Scientist: The target is large ribosomal subunit protein uL24 from the PVC group of bacteria: MKMHVKRGDTVLVLSGADAGKTGKVLQVFPSQARAIVEGIRQVTRHLRKSQDYPKGAIIKKEAPLHVSKLKRQASAAKSVPPRPEKKAK

The starting binder is a nanobody, numbered sequentially along its chain: QVQLVESGGGLVQTGGSLRLSCAASGRTSSLYWMGWFRQAPGKEREFVSSIHLALNVPFYANSVKGRFTISRDNAKNTVYLQMNSLKAEDTAVYYCAATDGGYVDSRREESYNYWGQGTQVTVSS

In silico complex, binder last:
Amino acid sequence: MKMHVKRGDTVLVLSGADAGKTGKVLQVFPSQARAIVEGIRQVTRHLRKSQDYPKGAIIKKEAPLHVSKLKRQASAAKSVPPRPEKKAK
Amino acid sequence: QVQLVESGGGLVQTGGSLRLSCAASGRTSSLYWMGWFRQAPGKEREFVSSIHLALNVPFYANSVKGRFTISRDNAKNTVYLQMNSLKAEDTAVYYCAATDGGYVDSRREESYNYWGQGTQVTVSS
């Protein structure tokens, strides 16, 4: 699938658990037709791995989603203001 | 600074329809989203609907899908909420909200910076 989004774009999530969110494209995976969008599809990631158990220190990090769920935000005449949606690493 | 004014609330019978309007004024060119929330007596305020102003893409709470339609006037910063097949459970104060945030969850009230005063919708049998 041809990619209609690129790193740095602001996109709207059209469907799924994050439908109605907007965020900045952090990375694209053209061969998989997927992208990582800041604040979207956040999944639990352990800060420190353990052999058998999750640690109590947990972070959320964005997982890739298919670009068919994304629509590039039509350009307003102005740049999109940054908002603190990101989590600590 | 943005001001929001709701209108169109009132008393309506179950099964009836009502159309709410929300007019935005002030620095409206920076707005990305407008939406509707409602609060019934004794309950927390809940999401009803939102619309991305540039893309004209609507979103709805499950409880109103198929009955309510949010729309926008292209020439104005006005959104509408067409409410059909009204039920007693829809009785609430309806609030219009707007945000200039570019990276938000439009379904959460915390995403919105600007709020109207609310308009009462009462659905009687």
């Amino acid at each position: 699938m041809k990619m209609h989004v690129k790193r740095g774009d602001t996109v709207l999530v059209l469907s799924g658990a994050d439908a109605g969110k907007t965020g900045k494209v952090l990375q694209v995976f053209p061969s998989q037709a997927r992208a990582i969008v800041e604040g979207i599809r956040q999944v639990t990631r352990h800060l420190r791995k353990s052999q058998d158990y999750p640690k109590g220190a947990i972070i959320k990090k964005e997982a890739p989603l298919h670009v068919s769920k994304l629509k590039r935000q039509a350009s307003a005449a102005k740049s999109v203001p940054p908002r603190p949606e990101k989590k600590a690493k | 600074q943005v001001q929001l004014v709701e209108s169109g609330g009132g008393l309506v019978q179950t099964g009836g329809s009502l159309r709410l309007s929300c007019a935005a004024s002030g620095r409206t060119s920076s707005l990305y989203w407008m939406g509707w929330f409602r609060q019934a007596p004794g309950k927390e305020r809940e999401f009803v609907s939102s619309i991305h102003l540039a893309l004209n893409v609507p979103f709805y709470a499950n409880s109103v899908k198929g009955r309510f339609t949010i729309s926008r006037d292209n020439a104005k910063n006005t959104v509408y909420l067409q409410m059909n097949s009204l039920k007693a459970e829809d009785t609430a104060v309806y609030y219009c909200a707007a945000t200039d945030g570019g990276y938000v969850d439009s379904r959460r009230e915390e995403s919105y910076n600007y709020w109207g005063q609310g308009t009462q919708v009462t659905v009687s049998s």

Where does it sit?

Colleague: On target strand residues T10, L12, V13, G20 to K24, K71 and R72, and loop residues L14, A19 and Q73 to A76. All structures and binding effects here come from computed models, without measurement.

Scientist: Each mutation goes into the nanobody's parent sequence, the best so far. Does R107->F in CDR3 raise binding?

Colleague: It's predicted to, and this mutant becomes the parent. R107 hydrogen-bonds to the backbone of target A17 and A19, but puts a positive charge near target K21. Phenylalanine gives up the bonds and rests against target A19 and G20, while binder V57 reaches target L14. Packing without charge repulsion may help in this parent.

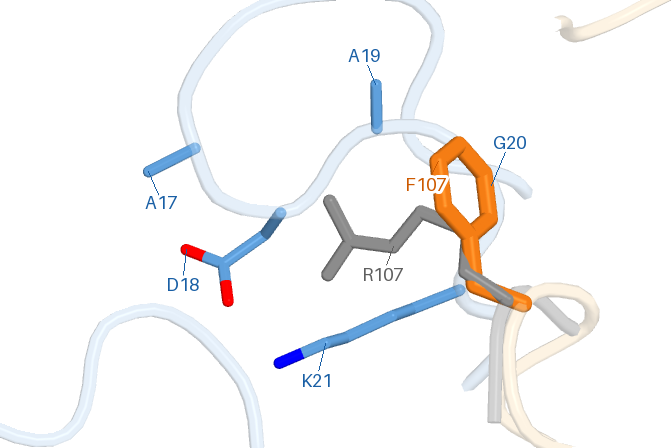
R107->F near target A17 to K21, with the old side chain gray, the new one orange and target residues blue. Here and below, any dashes link polar atoms that lie close in one sampled model; the description keeps to bonds found in a majority of the models.

Scientist: Does G102->A in CDR3 favour or disfavour binding?

Colleague: It favours binding in the model, so it's carried forward. Both residues make the same backbone hydrogen bond to target T22, which leaves the gain unexplained. Replacing flexible glycine may steady the loop.

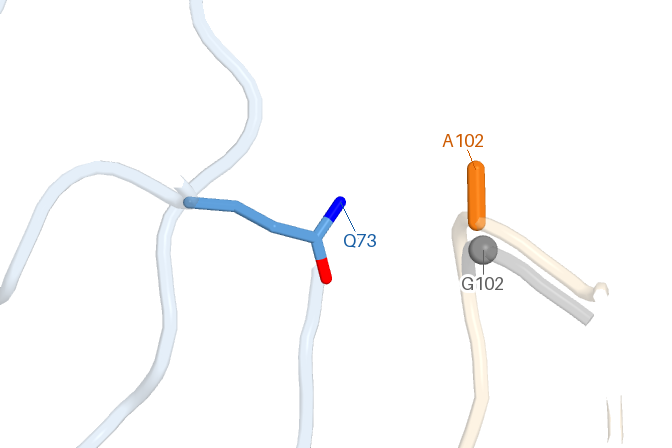
G102->A beside target Q73.

Scientist: How does F107->I change binding?

Colleague: It erodes predicted binding. Phenylalanine lies against target G20, whereas isoleucine only grazes target A19. A short, branched side chain probably covers this exposed backbone less well than a flat ring.

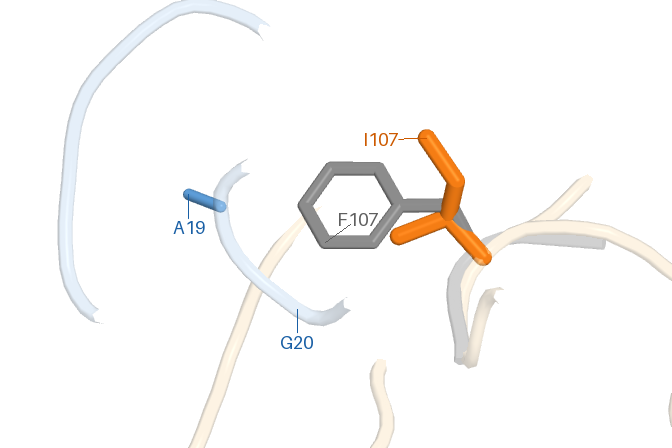
F107->I with target A19 and G20.

Scientist: Would I regret ordering F59->L in CDR2?

Colleague: Probably; predicted binding gets much worse. F59 spans target L12, L14, A19 and G20, and with leucine the model finds no reliable placement for the nanobody. Hydrophobicity alone seems insufficient here.

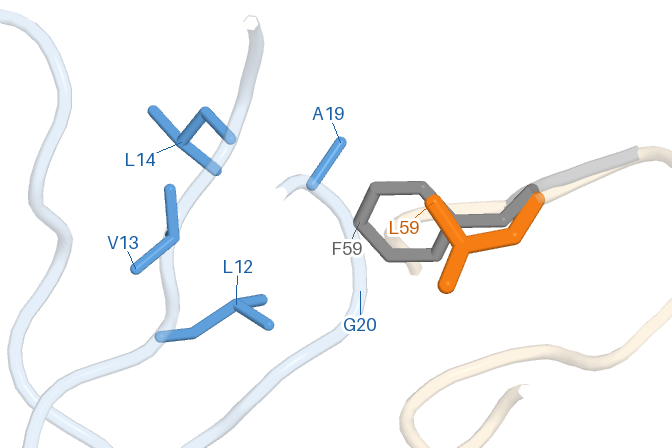
F59->L laid onto the parent's pose, with target L12, L14, A19 and G20.

Scientist: Does L55->W in CDR2 compromise binding?

Colleague: Yes, severely, by prediction. Leucine nestles against target L12 and K71, while the tryptophan mutant has no trustworthy docked arrangement. The double ring may be too bulky.

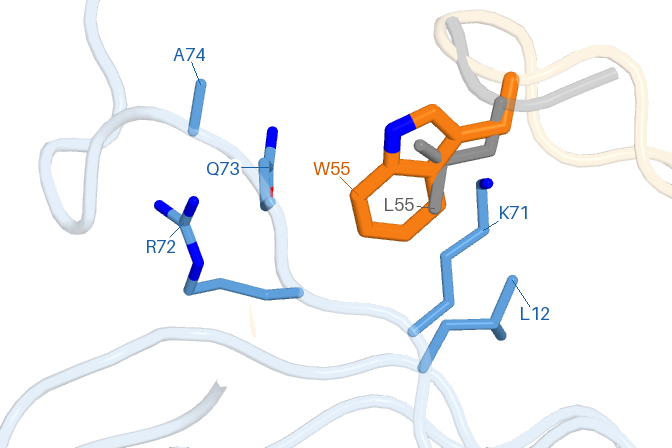
L55->W near target L12 and K71 to A74.

Scientist: Does Y32->G in CDR1 raise binding?

Colleague: It doesn't; predicted binding is flat. Tyrosine's contacts with target Q73 and A76 disappear, while binder F107 picks up target A19. This parent seems able to spare the ring.

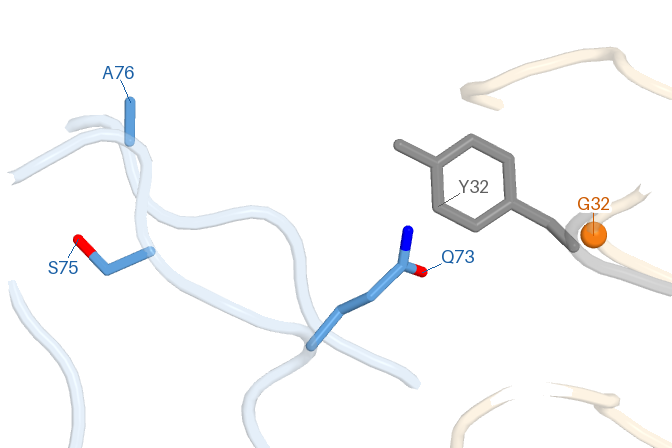
Y32->G with target Q73, S75 and A76.

Scientist: Is Y32->M favourable or unfavourable?

Colleague: Neither, in the model. Methionine keeps the contact with target Q73 but loses A76, and binder F107 again reaches target A19. The parent retains tyrosine.

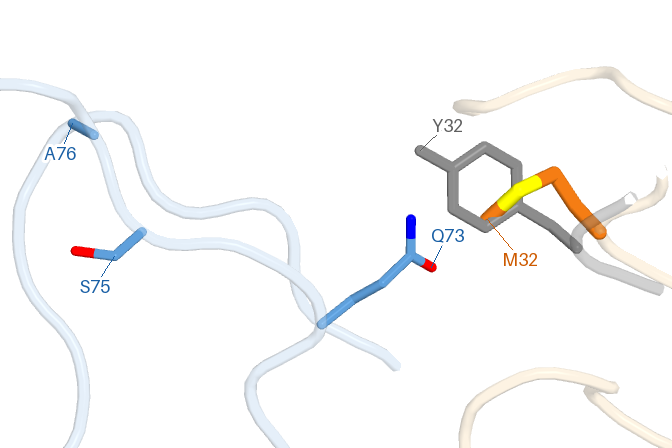
Y32->M with target Q73, S75 and A76.

Scientist: What does S106->V in CDR3 do?

Colleague: It leaves predicted binding as is. The backbone hydrogen bond to target G20 survives, and valine packs there in place of serine's side-chain bond. Binder W33 loses target G20 and T22, and binder H52 loses target L12, so gains and losses may cancel.

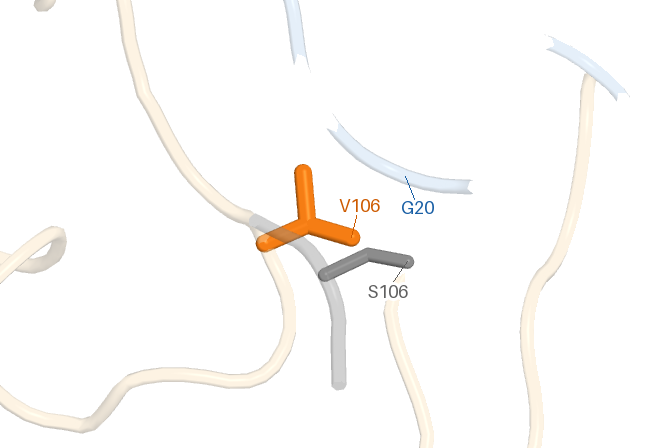
S106->V beside target G20.

Scientist: Would A102->H be a regrettable order?

Colleague: Not really; computed binding is unchanged. Histidine keeps the backbone bond to target T22 and adds no steady contact. That fits a position working through its main chain, and alanine stays.

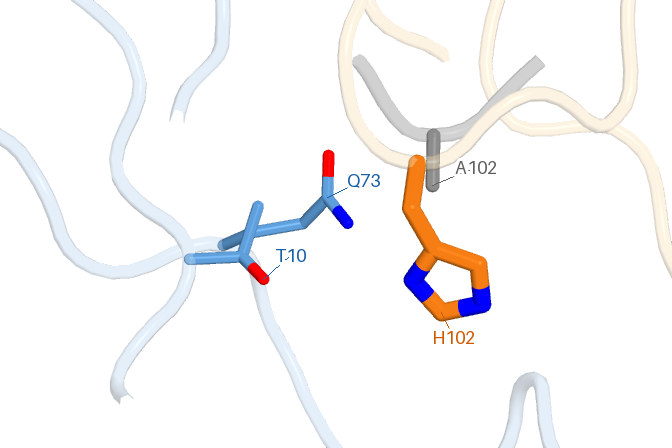
A102->H with target T10 and Q73.

Scientist: Does Y103->I in CDR3 compromise binding?

Colleague: No, it's a predicted improvement and the new parent. Tyrosine touches target T10, G23 and K24, but isoleucine only G23, so the contacts don't explain it. Beta-branched residues favour extended backbones, which might support binder V104's neighbouring backbone bonds to target T22.

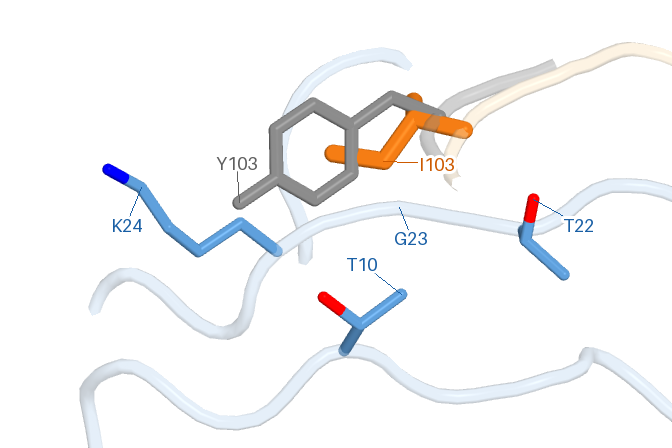
Y103->I with target T10 and T22 to K24.

Scientist: Does H52->Y in CDR2 raise binding?

Colleague: It doesn't; it lowers it in the model. Both rings contact target L12 and Q73 and hydrogen-bond to Q73. However, binder L55 loses target L12, binder V57 loses target L14, and binder A102 loses a backbone bond to target Q73. The larger ring may displace its neighbours.

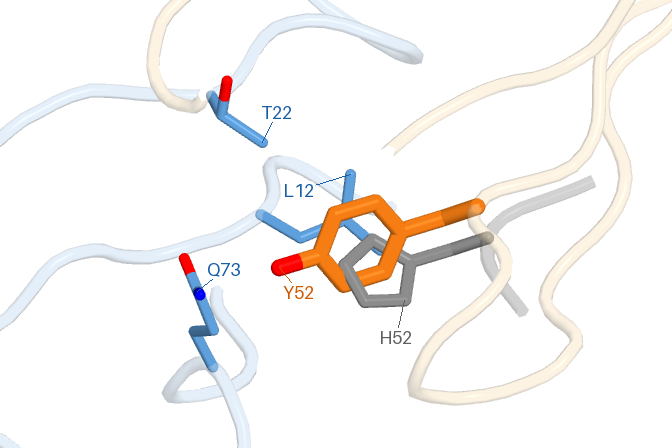
H52->Y with target L12, T22 and Q73.

Scientist: Does the reversal F107->R favour or disfavour binding?

Colleague: It's predicted to do neither. Arginine regains its bonds to the backbone of target A17 and A19, along with the like charge near K21. Binder V57 and I103 lose target L14 and G23, respectively. Phenylalanine stays, but its earlier advantage seems to depend on the surrounding sequence.

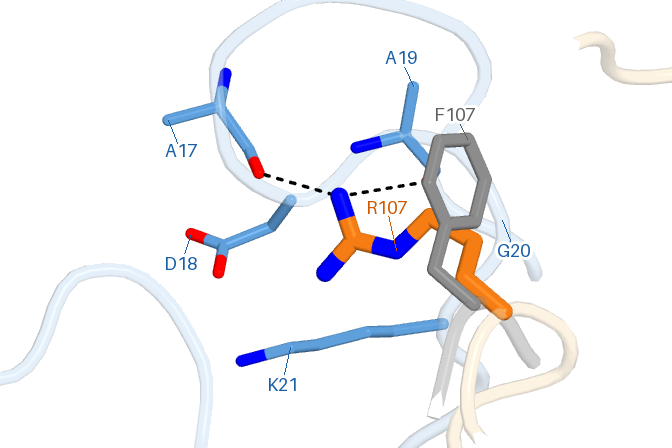
F107->R with target A17 to K21.

Scientist: How does F59->I affect binding?

Colleague: It sharply erodes modelled binding. Isoleucine touches only target G20, leaving L12, L14 and A19, and binder I103 and F107 lose their packing too. Together with leucine's result, this suggests the patch needs the ring's breadth.

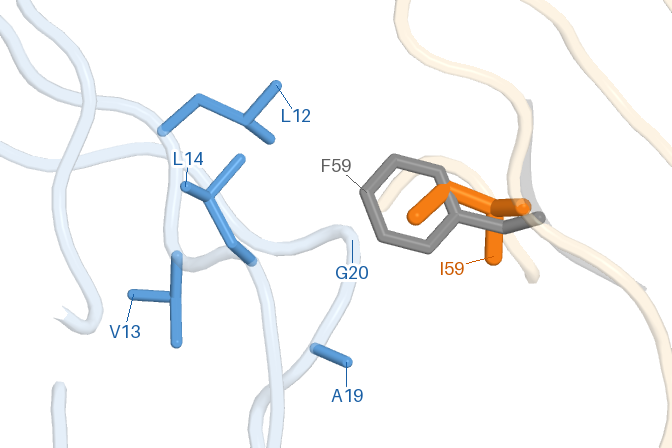
F59->I with target L12, L14, A19 and G20.

Scientist: Is Y32->A something I'd regret ordering?

Colleague: Probably; predicted binding gets worse. Alanine loses tyrosine's contact with target Q73. Yet glycine loses it without penalty in the earlier parent, so that contact alone can't account for the drop.

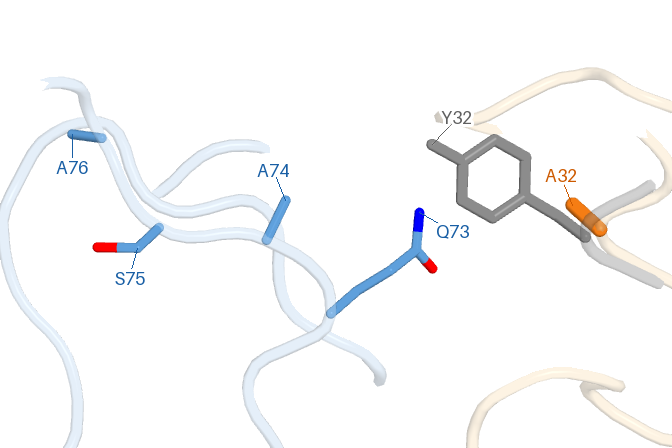
Y32->A near target Q73 to A76.

Scientist: Does F107->Y compromise binding?

Colleague: No, it matches the parent in the prediction. Either ring lies on target G20, and the hydroxyl finds no steady partner on the target. Phenylalanine stays.

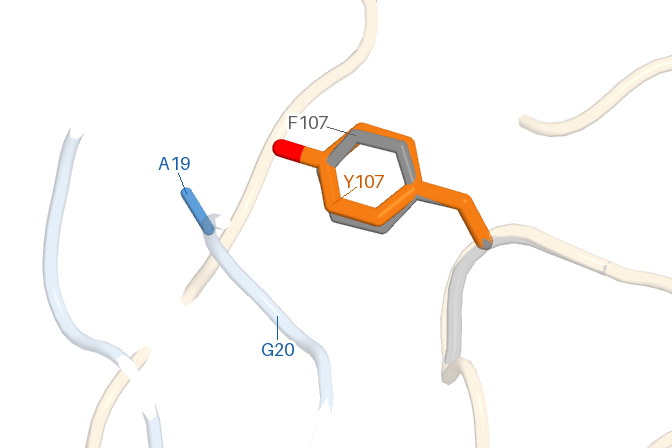
F107->Y with target A19 and G20.

Scientist: Does L55->Y raise binding?

Colleague: It doesn't; it's predicted to lower it. Tyrosine keeps target K71 and hydrogen-bonds to the backbone of target R72 and A74, but leaves L12, while binder V57 loses target L14. The new bonds apparently don't repay the lost hydrophobic packing.

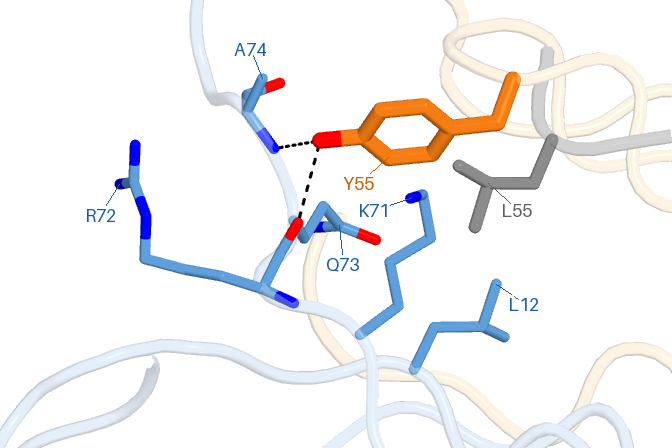
L55->Y with target L12 and K71 to A74.

Scientist: And does L55->M favour or disfavour binding?

Colleague: Neither, as computed, so leucine stays. Methionine holds target L12 and K71 and adds Q73 and A74, though binder V57 again loses target L14. A flexible chain that still reaches target L12 seems to fit where the rings don't.

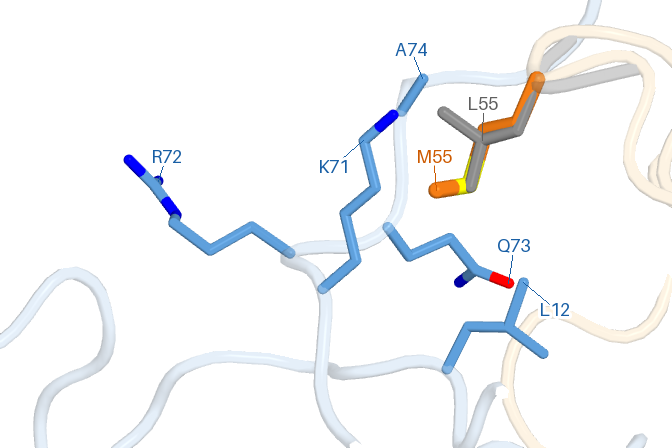
L55->M with target L12 and K71 to A74, the parent laid onto the mutant's pose.

Scientist: Which design is best overall?

Colleague: The one carrying R107->F, G102->A and Y103->I: QVQLVESGGGLVQTGGSLRLSCAASGRTSSLYWMGWFRQAPGKEREFVSSIHLALNVPFYANSVKGRFTISRDNAKNTVYLQMNSLKAEDTAVYYCAATDGAIVDSFREESYNYWGQGTQVTVSS

Its predicted binding is far better than the starting nanobody's, with moderate confidence in the modelled interface.

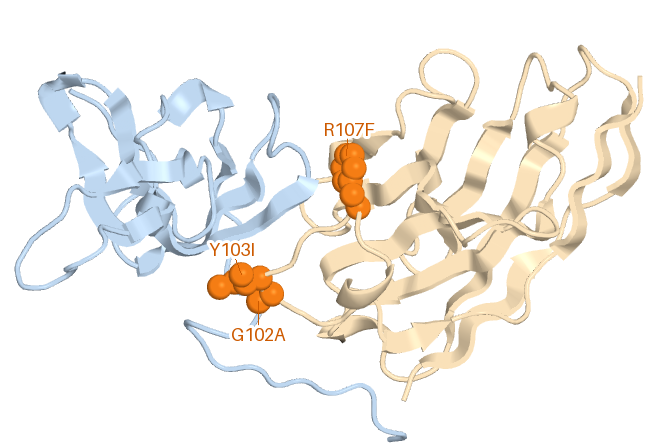
The whole final complex, with the target pale blue, the binder pale orange and side chains that differ from the start as orange spheres.

Scientist: So what does this target want from a binder?

Colleague: The predictions favour hydrophobic cover over target L12, L14, A19 and G20, supplied by binder W33, H52, L55, V57 and F59. They prefer phenylalanine at 59, leucine or methionine at 55, and histidine over tyrosine at 52.

In CDR3, binder positions 102, 104 and 106 make backbone hydrogen bonds to target T22 and G20. Around those bonds, the models favour alanine over glycine at 102, with histidine tolerated, and isoleucine over tyrosine at 103. Phenylalanine or tyrosine suits 107, though arginine ties in the final sequence. Tyrosine remains a reasonable choice at 32.

The predictions argue against leucine or isoleucine at 59, large rings at 55, isoleucine at 107 and alanine at 32. They also caution against chasing extra contacts at the expense of the packing around target L12.